Biochemist: What surface does this nanobody cover? The target is shikimate kinase from Eubacteriales: MKKNILLIGMPGCGKSSIGKALSKSMDLKYIDMDDYIEKKTGKAISELFEKGEDYFRDIETECAKEISNMENMLISAGGGIILRKENMDFLKKTSTVIFINRSVKNLLKSKNLGANRPLLKDNENHIYKLYNDRIGLYKKYADIEVDNNGYFKNCVEEIMRKIR

The starting binder is: QVQLVESGGGLVQAGGSLRLSCAASGFNFSVFTMAWYRQAPGKEREWVAAIFGSRGITKYADSVKGRFTISRDNAKNTVYLQMNSLKPEDTAVYYCYVLLAYEYWGQGTQVTVSA

Co-folded model of the target and the binder:
Amino acid sequence: MKKNILLIGMPGCGKSSIGKALSKSMDLKYIDMDDYIEKKTGKAISELFEKGEDYFRDIETECAKEISNMENMLISAGGGIILRKENMDFLKKTSTVIFINRSVKNLLKSKNLGANRPLLKDNENHIYKLYNDRIGLYKKYADIEVDNNGYFKNCVEEIMRKIR
Amino acid sequence: QVQLVESGGGLVQAGGSLRLSCAASGFNFSVFTMAWYRQAPGKEREWVAAIFGSRGITKYADSVKGRFTISRDNAKNTVYLQMNSLKPEDTAVYYCYVLLAYEYWGQGTQVTVSA
């Protein structure tokens, strides 16, 4: 059994709330990779993206490597973590990967996420395109896939059953 | 156990230089980002500079860019802060820092810059 659990999925899929609940239930240390990046750089994610997406992605890769060297963590990764194979090569070595799949319809109900997530700003068609571009990668890297379109507790319980 | 031990602080006149060192142990030093923070009397700790493990990427607070240089020696598990063109406002306790699962801080080293 891997020493860490990694949550992947679209922005707004529930990684943070599900991750915090799982970490408490499983006695794991919760870490949000975007918070980790902000702590390391002293900059908000949006500020890093202003310097260019590759600039941000290089930092994200460095942080993925660092976190992969930890143990007993429940890790909530940014939505774009799967865009670089190198990130997933680091993280999968020490993590069981869980894809939290939430429909675009339900993702759109979280309209305020764009303020701190530059790739999701104000465009419904953008969210559909992003989902379609990424869904194959989420499924490819996931060891476990769960649906988060119903009750929150059901998603958490399904994850715990599938891990055990 | 994680240990961070700073050295190199002292009293220096404005315009002068100091080099801080932080000896690190108890974790895989070469992998992790190392940082310096500082805390002036009555102020909150502020981030000063960071150096990433594998690519040598360095970052600086705007207030120290061009004057301070962070570096590391992975063979000695040591991170350095070269502080040039020091100003009285650089007076602070300087802390070595690493973020693993938990935050770890050194005991700090005093830097005092006199006019």

Structural biologist: A mostly helical face, rich in lysine and glutamate, with hydrophobic side chains in between. Every structure and binding outcome here is computed, and none is measured. Numbering runs sequentially along each chain, without an antibody scheme. Each design is compared with the reference, the best one so far.

Biochemist: The binder's Glu103, in CDR3, grazes the target's Lys39. Is binding lost with E103F?

Structural biologist: Yes, predicted binding declines sharply, and no reliable pose emerges. Losing an acid near that lysine may matter, but so faint a contact hardly explains it.

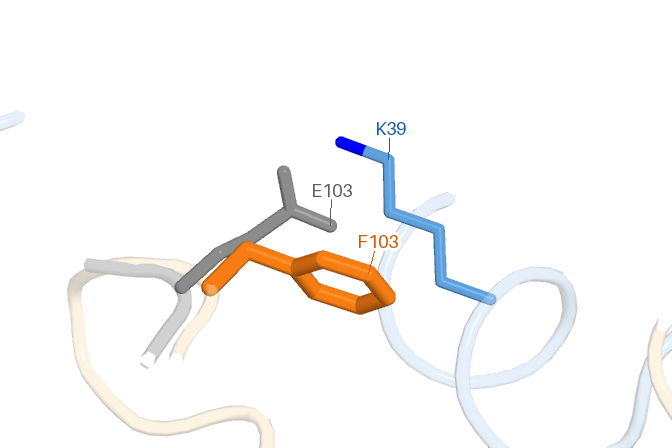
E103F beside the target's Lys39, with the old side chain gray, the new one orange and target residues blue. These views use one predicted model apiece and draw its polar contacts as dashes; the description keeps to bonds found in a majority of the models.

Biochemist: Thr33 in CDR1 rests on the target's Lys40 and hydrogen-bonds to its Glu66, through backbone and side chain. Briefly: T33D and binding?

Structural biologist: It badly impairs predicted binding, leaving the pose uncertain. Aspartate probably replaces a hydrogen-bond donor with a charge that repels Glu66.

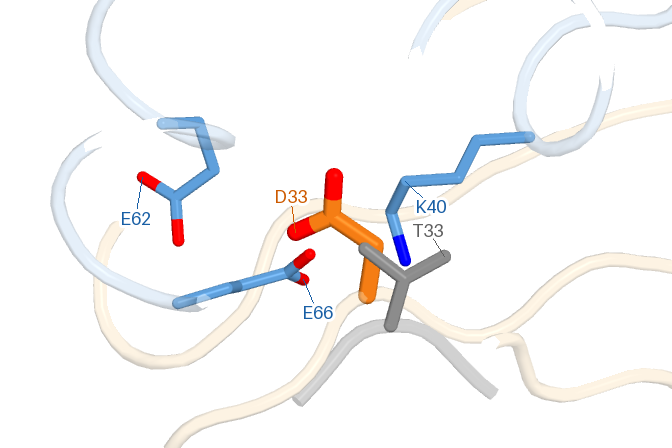
T33D with the target's Lys40, Glu62 and Glu66.

Biochemist: Tyr97 in CDR3 just brushes the target's Lys39. Characterise the binding outcome of Y97I.

Structural biologist: Impaired binding, in the prediction. Isoleucine makes no lasting target contact. The ring may help support the loop, though the contacts don't settle that.

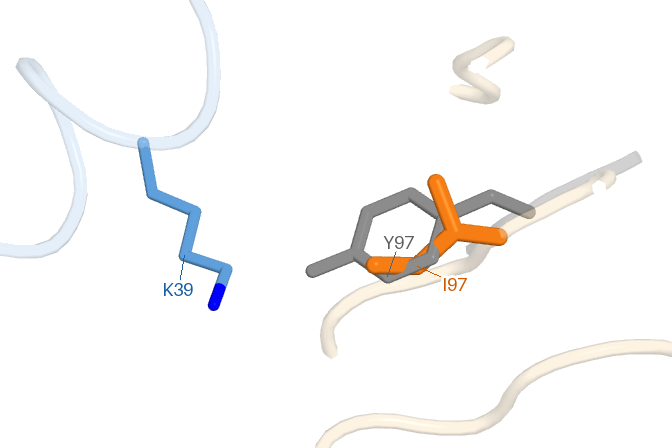
Y97I near the target's Lys39.

Biochemist: Val31 in CDR1 touches the target's Asn69, Ser54 in CDR2 hydrogen-bonds to its Glu62 and touches its Lys65, and Ala101 in CDR3 meets its Met73. Statement: V31I, S54Y and A101P together would impair recognition of the target. True?

Structural biologist: Not true; predicted recognition improves, and this becomes the reference. Ile31 stays on Asn69. Tyr54 spreads over the target's Thr61, Glu62, Lys65, Glu86 and Phe90, hydrogen-bonding to Glu86 and, through backbone, to Glu62. Pro101 reaches the target's Lys29, Met70 and Met73. The binder's Arg55 gains a backbone hydrogen bond to Glu62, while its Leu99 loses one to the target's Tyr36. Broader packing probably helps, but no single substitution can take the credit.

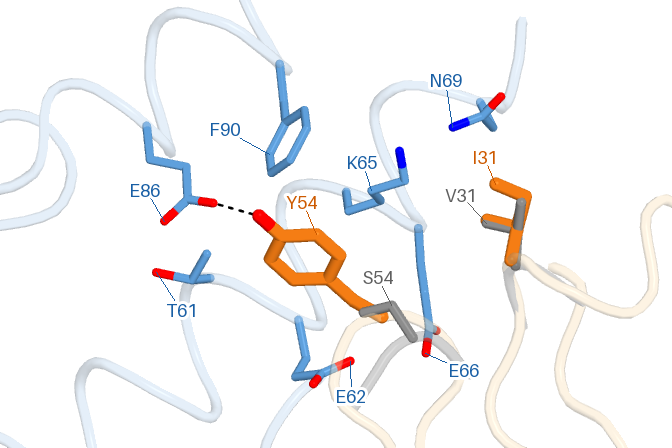
S54Y and V31I with the target's Thr61, Glu62, Lys65, Asn69, Glu86 and Phe90.

Biochemist: Ile31 and Tyr54 hold those contacts, and Tyr102 in CDR3 lies against the target's Lys29. If we make I31Q, Y54D and Y102D, do we lose affinity?

Structural biologist: Yes, predicted affinity falls steeply. Asp102 forms a salt bridge with Lys29, but Gln31 only skims the target's Glu66 and Asn69, and Asp54 barely reaches its Lys65. The binder's Arg55 and Lys59 lose hydrogen bonds too. An acid among the target's glutamates is a plausible cause, though the substitutions aren't separated.

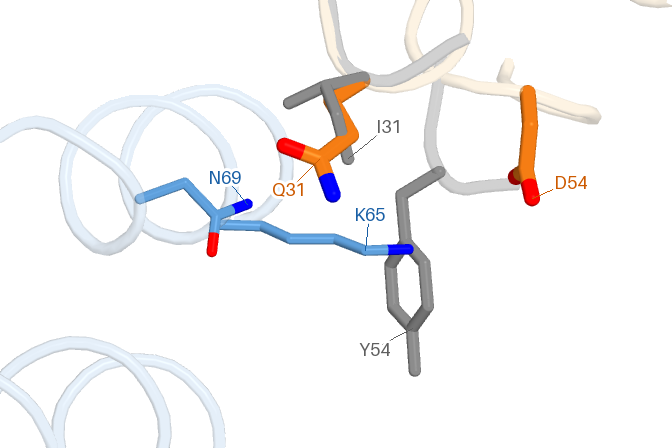
Y54D and I31Q with the target's Lys65 and Asn69, the old binder laid onto the new pose.

Biochemist: Thr58 in CDR2 has no steady partner on the target. Quick sanity check on T58I: gain, loss, or wash?

Structural biologist: A predicted wash, so Thr58 stays. Isoleucine doesn't engage the target either, which probably explains the indifference.

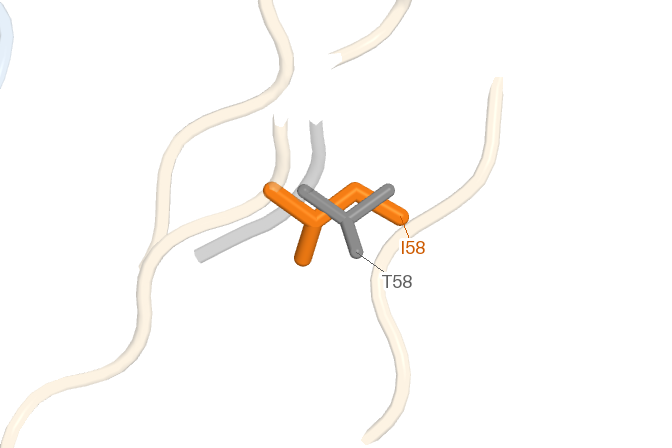
T58I, with no target residue close enough to be drawn.

Biochemist: Back to Tyr54, lying across the target's Glu62, Glu86 and Phe90. Is binding lost with Y54I alone?

Structural biologist: Yes, modelled binding declines heavily, with no dependable pose. Serine and tyrosine both offered a hydroxyl to a glutamate here. Isoleucine has none, and its branched shape may fit poorly.

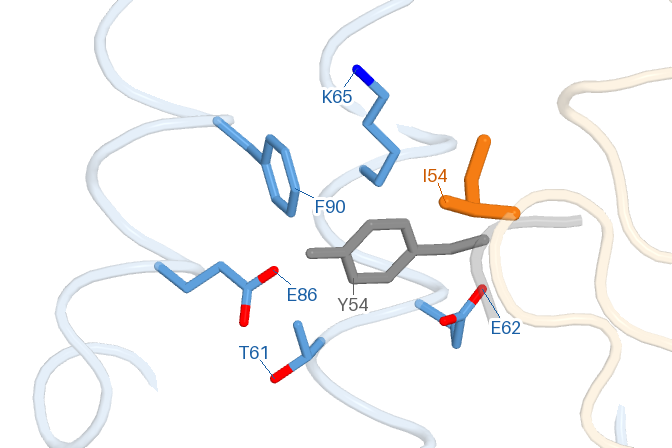
Y54I with the target's Thr61, Glu62, Lys65, Glu86 and Phe90.

Biochemist: Phe29 in CDR1 makes no stable target contact, Ile31 touches the target's Asn69, and Ile57 in CDR2 sits on its Asp58 and Glu62. Briefly: F29S, I31G and I57R, and binding?

Structural biologist: They severely impair predicted binding, and the binder finds no convincing placement. Serine and glycine could loosen CDR1, or arginine could crowd the interface despite the nearby acids. We can't tell which.

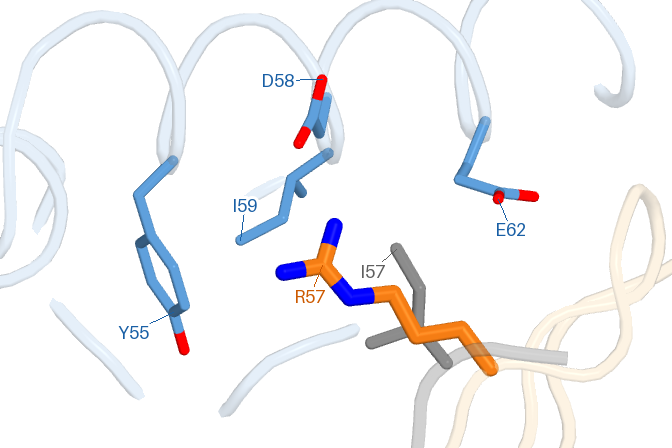
I57R with the target's Tyr55, Asp58, Ile59 and Glu62.

Biochemist: In the reference, Phe32 of CDR1 leans on the target's Glu66. Characterise the binding outcome of F32W.

Structural biologist: Improved binding is predicted, and Trp32 joins the reference. It keeps Glu66 and reaches the target's Asn69 and Met70, which phenylalanine touched in the starting design. The larger ring probably spans this patch more securely.

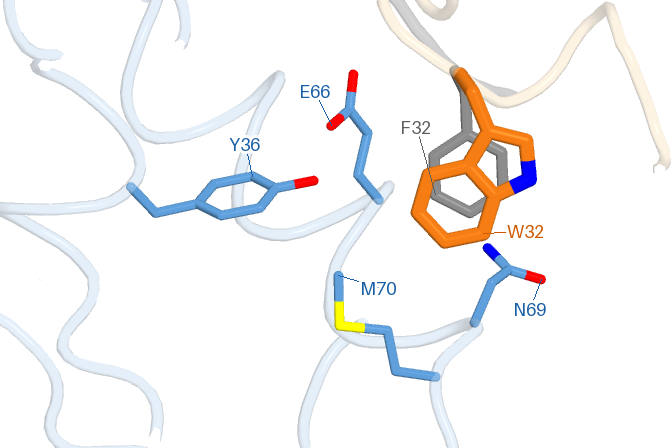
F32W with the target's Tyr36, Glu66, Asn69 and Met70.

Biochemist: Phe52 in CDR2 nestles against the target's Lys40, Thr41, Ile59 and Glu62. The binder's Arg55 has its backbone bond to Glu62 and a salt bridge with the target's Glu86, while Tyr102 touches Lys29. Statement: F52H, R55P and Y102D would impair recognition. True?

Structural biologist: True, predicted recognition is greatly impaired, with no trustworthy pose. Histidine is more polar, proline lacks a backbone NH, and aspartate gives up a ring. Any of these could contribute.

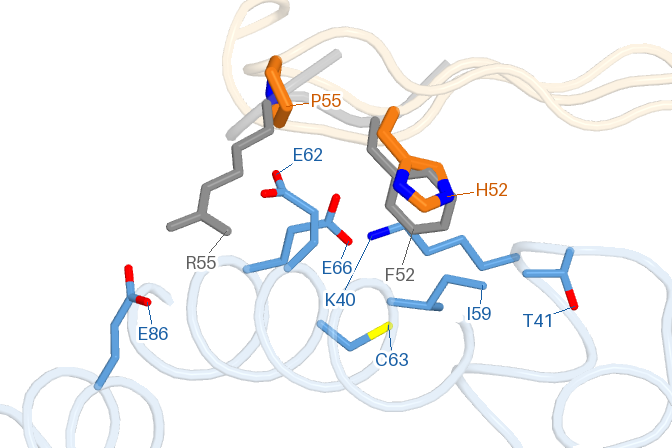
F52H and R55P with the target's Lys40, Thr41, Ile59, Glu62 and Glu86.

Biochemist: Take Phe52 by itself, with those same partners. If we make F52L, do we lose affinity?

Structural biologist: Yes, computed affinity falls a long way. Leucine keeps Ile59 and Glu62 but loses Lys40 and Thr41. A new backbone hydrogen bond between the binder's Tyr60 and the target's Lys43 doesn't compensate. Leucine seems too small to fill the site.

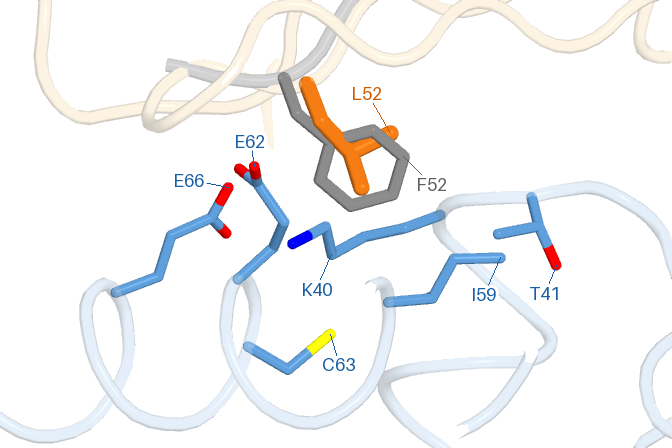
F52L with the target's Lys40, Thr41, Ile59 and Glu62.

Biochemist: The binder's Lys59, in CDR2, hydrogen-bonds to the target's Tyr55 and lies against that ring and the target's Ile59. Quick sanity check on K59E: gain, loss, or wash?

Structural biologist: A large predicted gain, making this the reference. Glu59 keeps the bond to Tyr55, forms a salt bridge with the target's Lys51 and contacts its Thr41 and Lys43. The binder's Phe52 now reaches the target's Cys63, and its Ile57 gains the target's Tyr55 and Ile59. An acid probably suits these lysines better, letting CDR2 settle in.

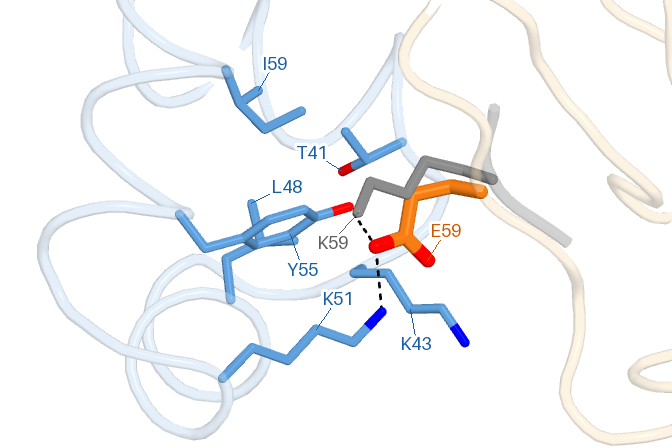
K59E with the target's Thr41, Lys43, Lys51, Tyr55 and Ile59.

Biochemist: The binder's Arg55 pairs with the target's Glu86 but also sits near its Arg84. Is binding lost with R55K?

Structural biologist: No, predicted binding is preserved, and arginine stays. Lysine keeps the backbone bond to Glu62 while dropping both the salt bridge and the like-charge encounter, changes that may cancel.

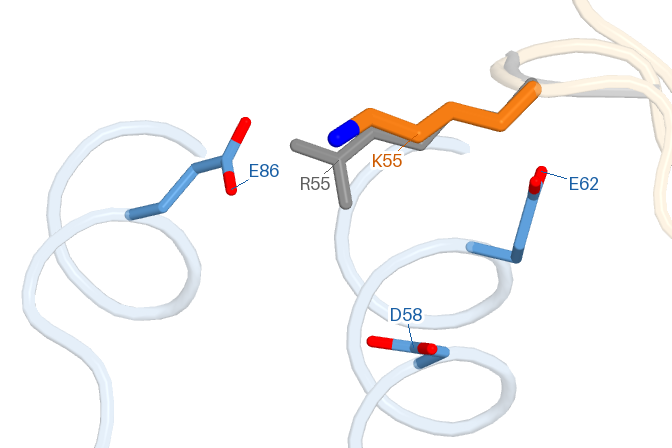
R55K with the target's Asp58, Glu62 and Glu86.

Biochemist: In CDR2, Phe52 covers the target's Ile59 and Cys63, Tyr54 bonds to its Glu86, and Glu59 pairs with its Lys51. Briefly: F52N, Y54R and E59D, and binding?

Structural biologist: They strongly impair predicted binding, and the pose is unresolved. Two rings disappear and the acid shortens, so lost packing and reach are likely, without one identifiable cause.

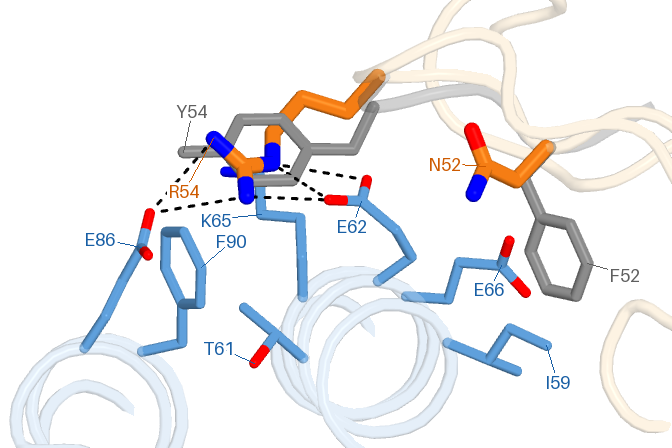
Y54R and F52N with the target's Ile59, Glu62, Lys65, Glu86 and Phe90.

Biochemist: Phe52 sits among the target's Lys40, Thr41, Ile59, Glu62 and Cys63. Characterise the binding outcome of F52Y.

Structural biologist: Much impaired binding, by prediction. Tyrosine loses Lys40 and Cys63, and the binder's Glu59 leaves Thr41, although its Leu99 and Glu103 gain contact with the target's Lys39. The site apparently has no room for the added hydroxyl.

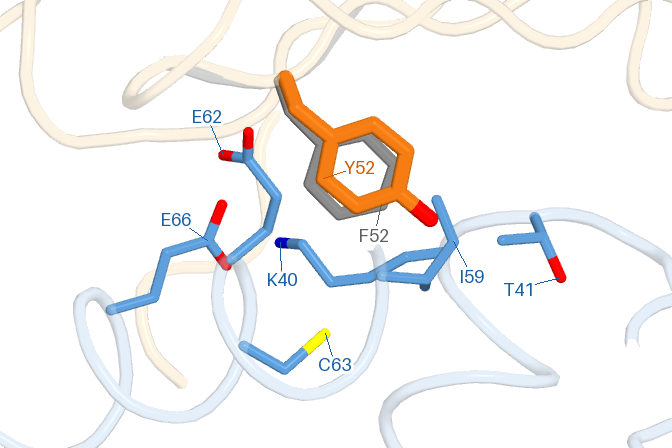
F52Y with the target's Lys40, Thr41, Ile59, Glu62 and Cys63.

Biochemist: Which design comes out best?

Structural biologist: The one carrying V31I, F32W, S54Y, K59E and A101P, with a confidently modelled interface and far better predicted binding than the start: QVQLVESGGGLVQAGGSLRLSCAASGFNFSIWTMAWYRQAPGKEREWVAAIFGYRGITEYADSVKGRFTISRDNAKNTVYLQMNSLKPEDTAVYYCYVLLPYEYWGQGTQVTVSA

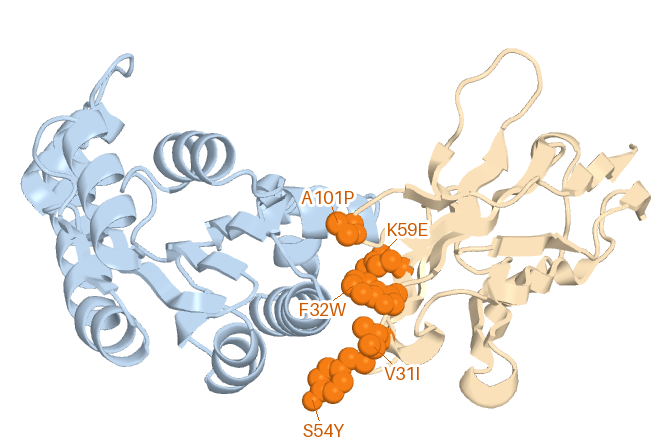
The whole final complex, target pale blue and binder pale orange, with side chains that differ from the start as orange spheres.

Biochemist: So what does this target want from a binder?

Structural biologist: The predictions favor distinct rings at three binder positions: phenylalanine at 52 against the target's Ile59 and Cys63, tyrosine at 54 reaching its Glu86 and Phe90, and tryptophan at 32 over its Asn69 and Met70. They favor threonine at 33 for the target's Glu66, and glutamate at 59 for its Lys51 and Tyr55. In CDR3, keep Tyr97 and Glu103, which end up packing against and salt-bridging the target's Lys39, respectively. Ile31 and Pro101 add packing, though their separate worth is unknown. Position 55 tolerates lysine, and 58 isoleucine. Avoid an acid at 33, isoleucine at 54, and even conservative substitutions at 52.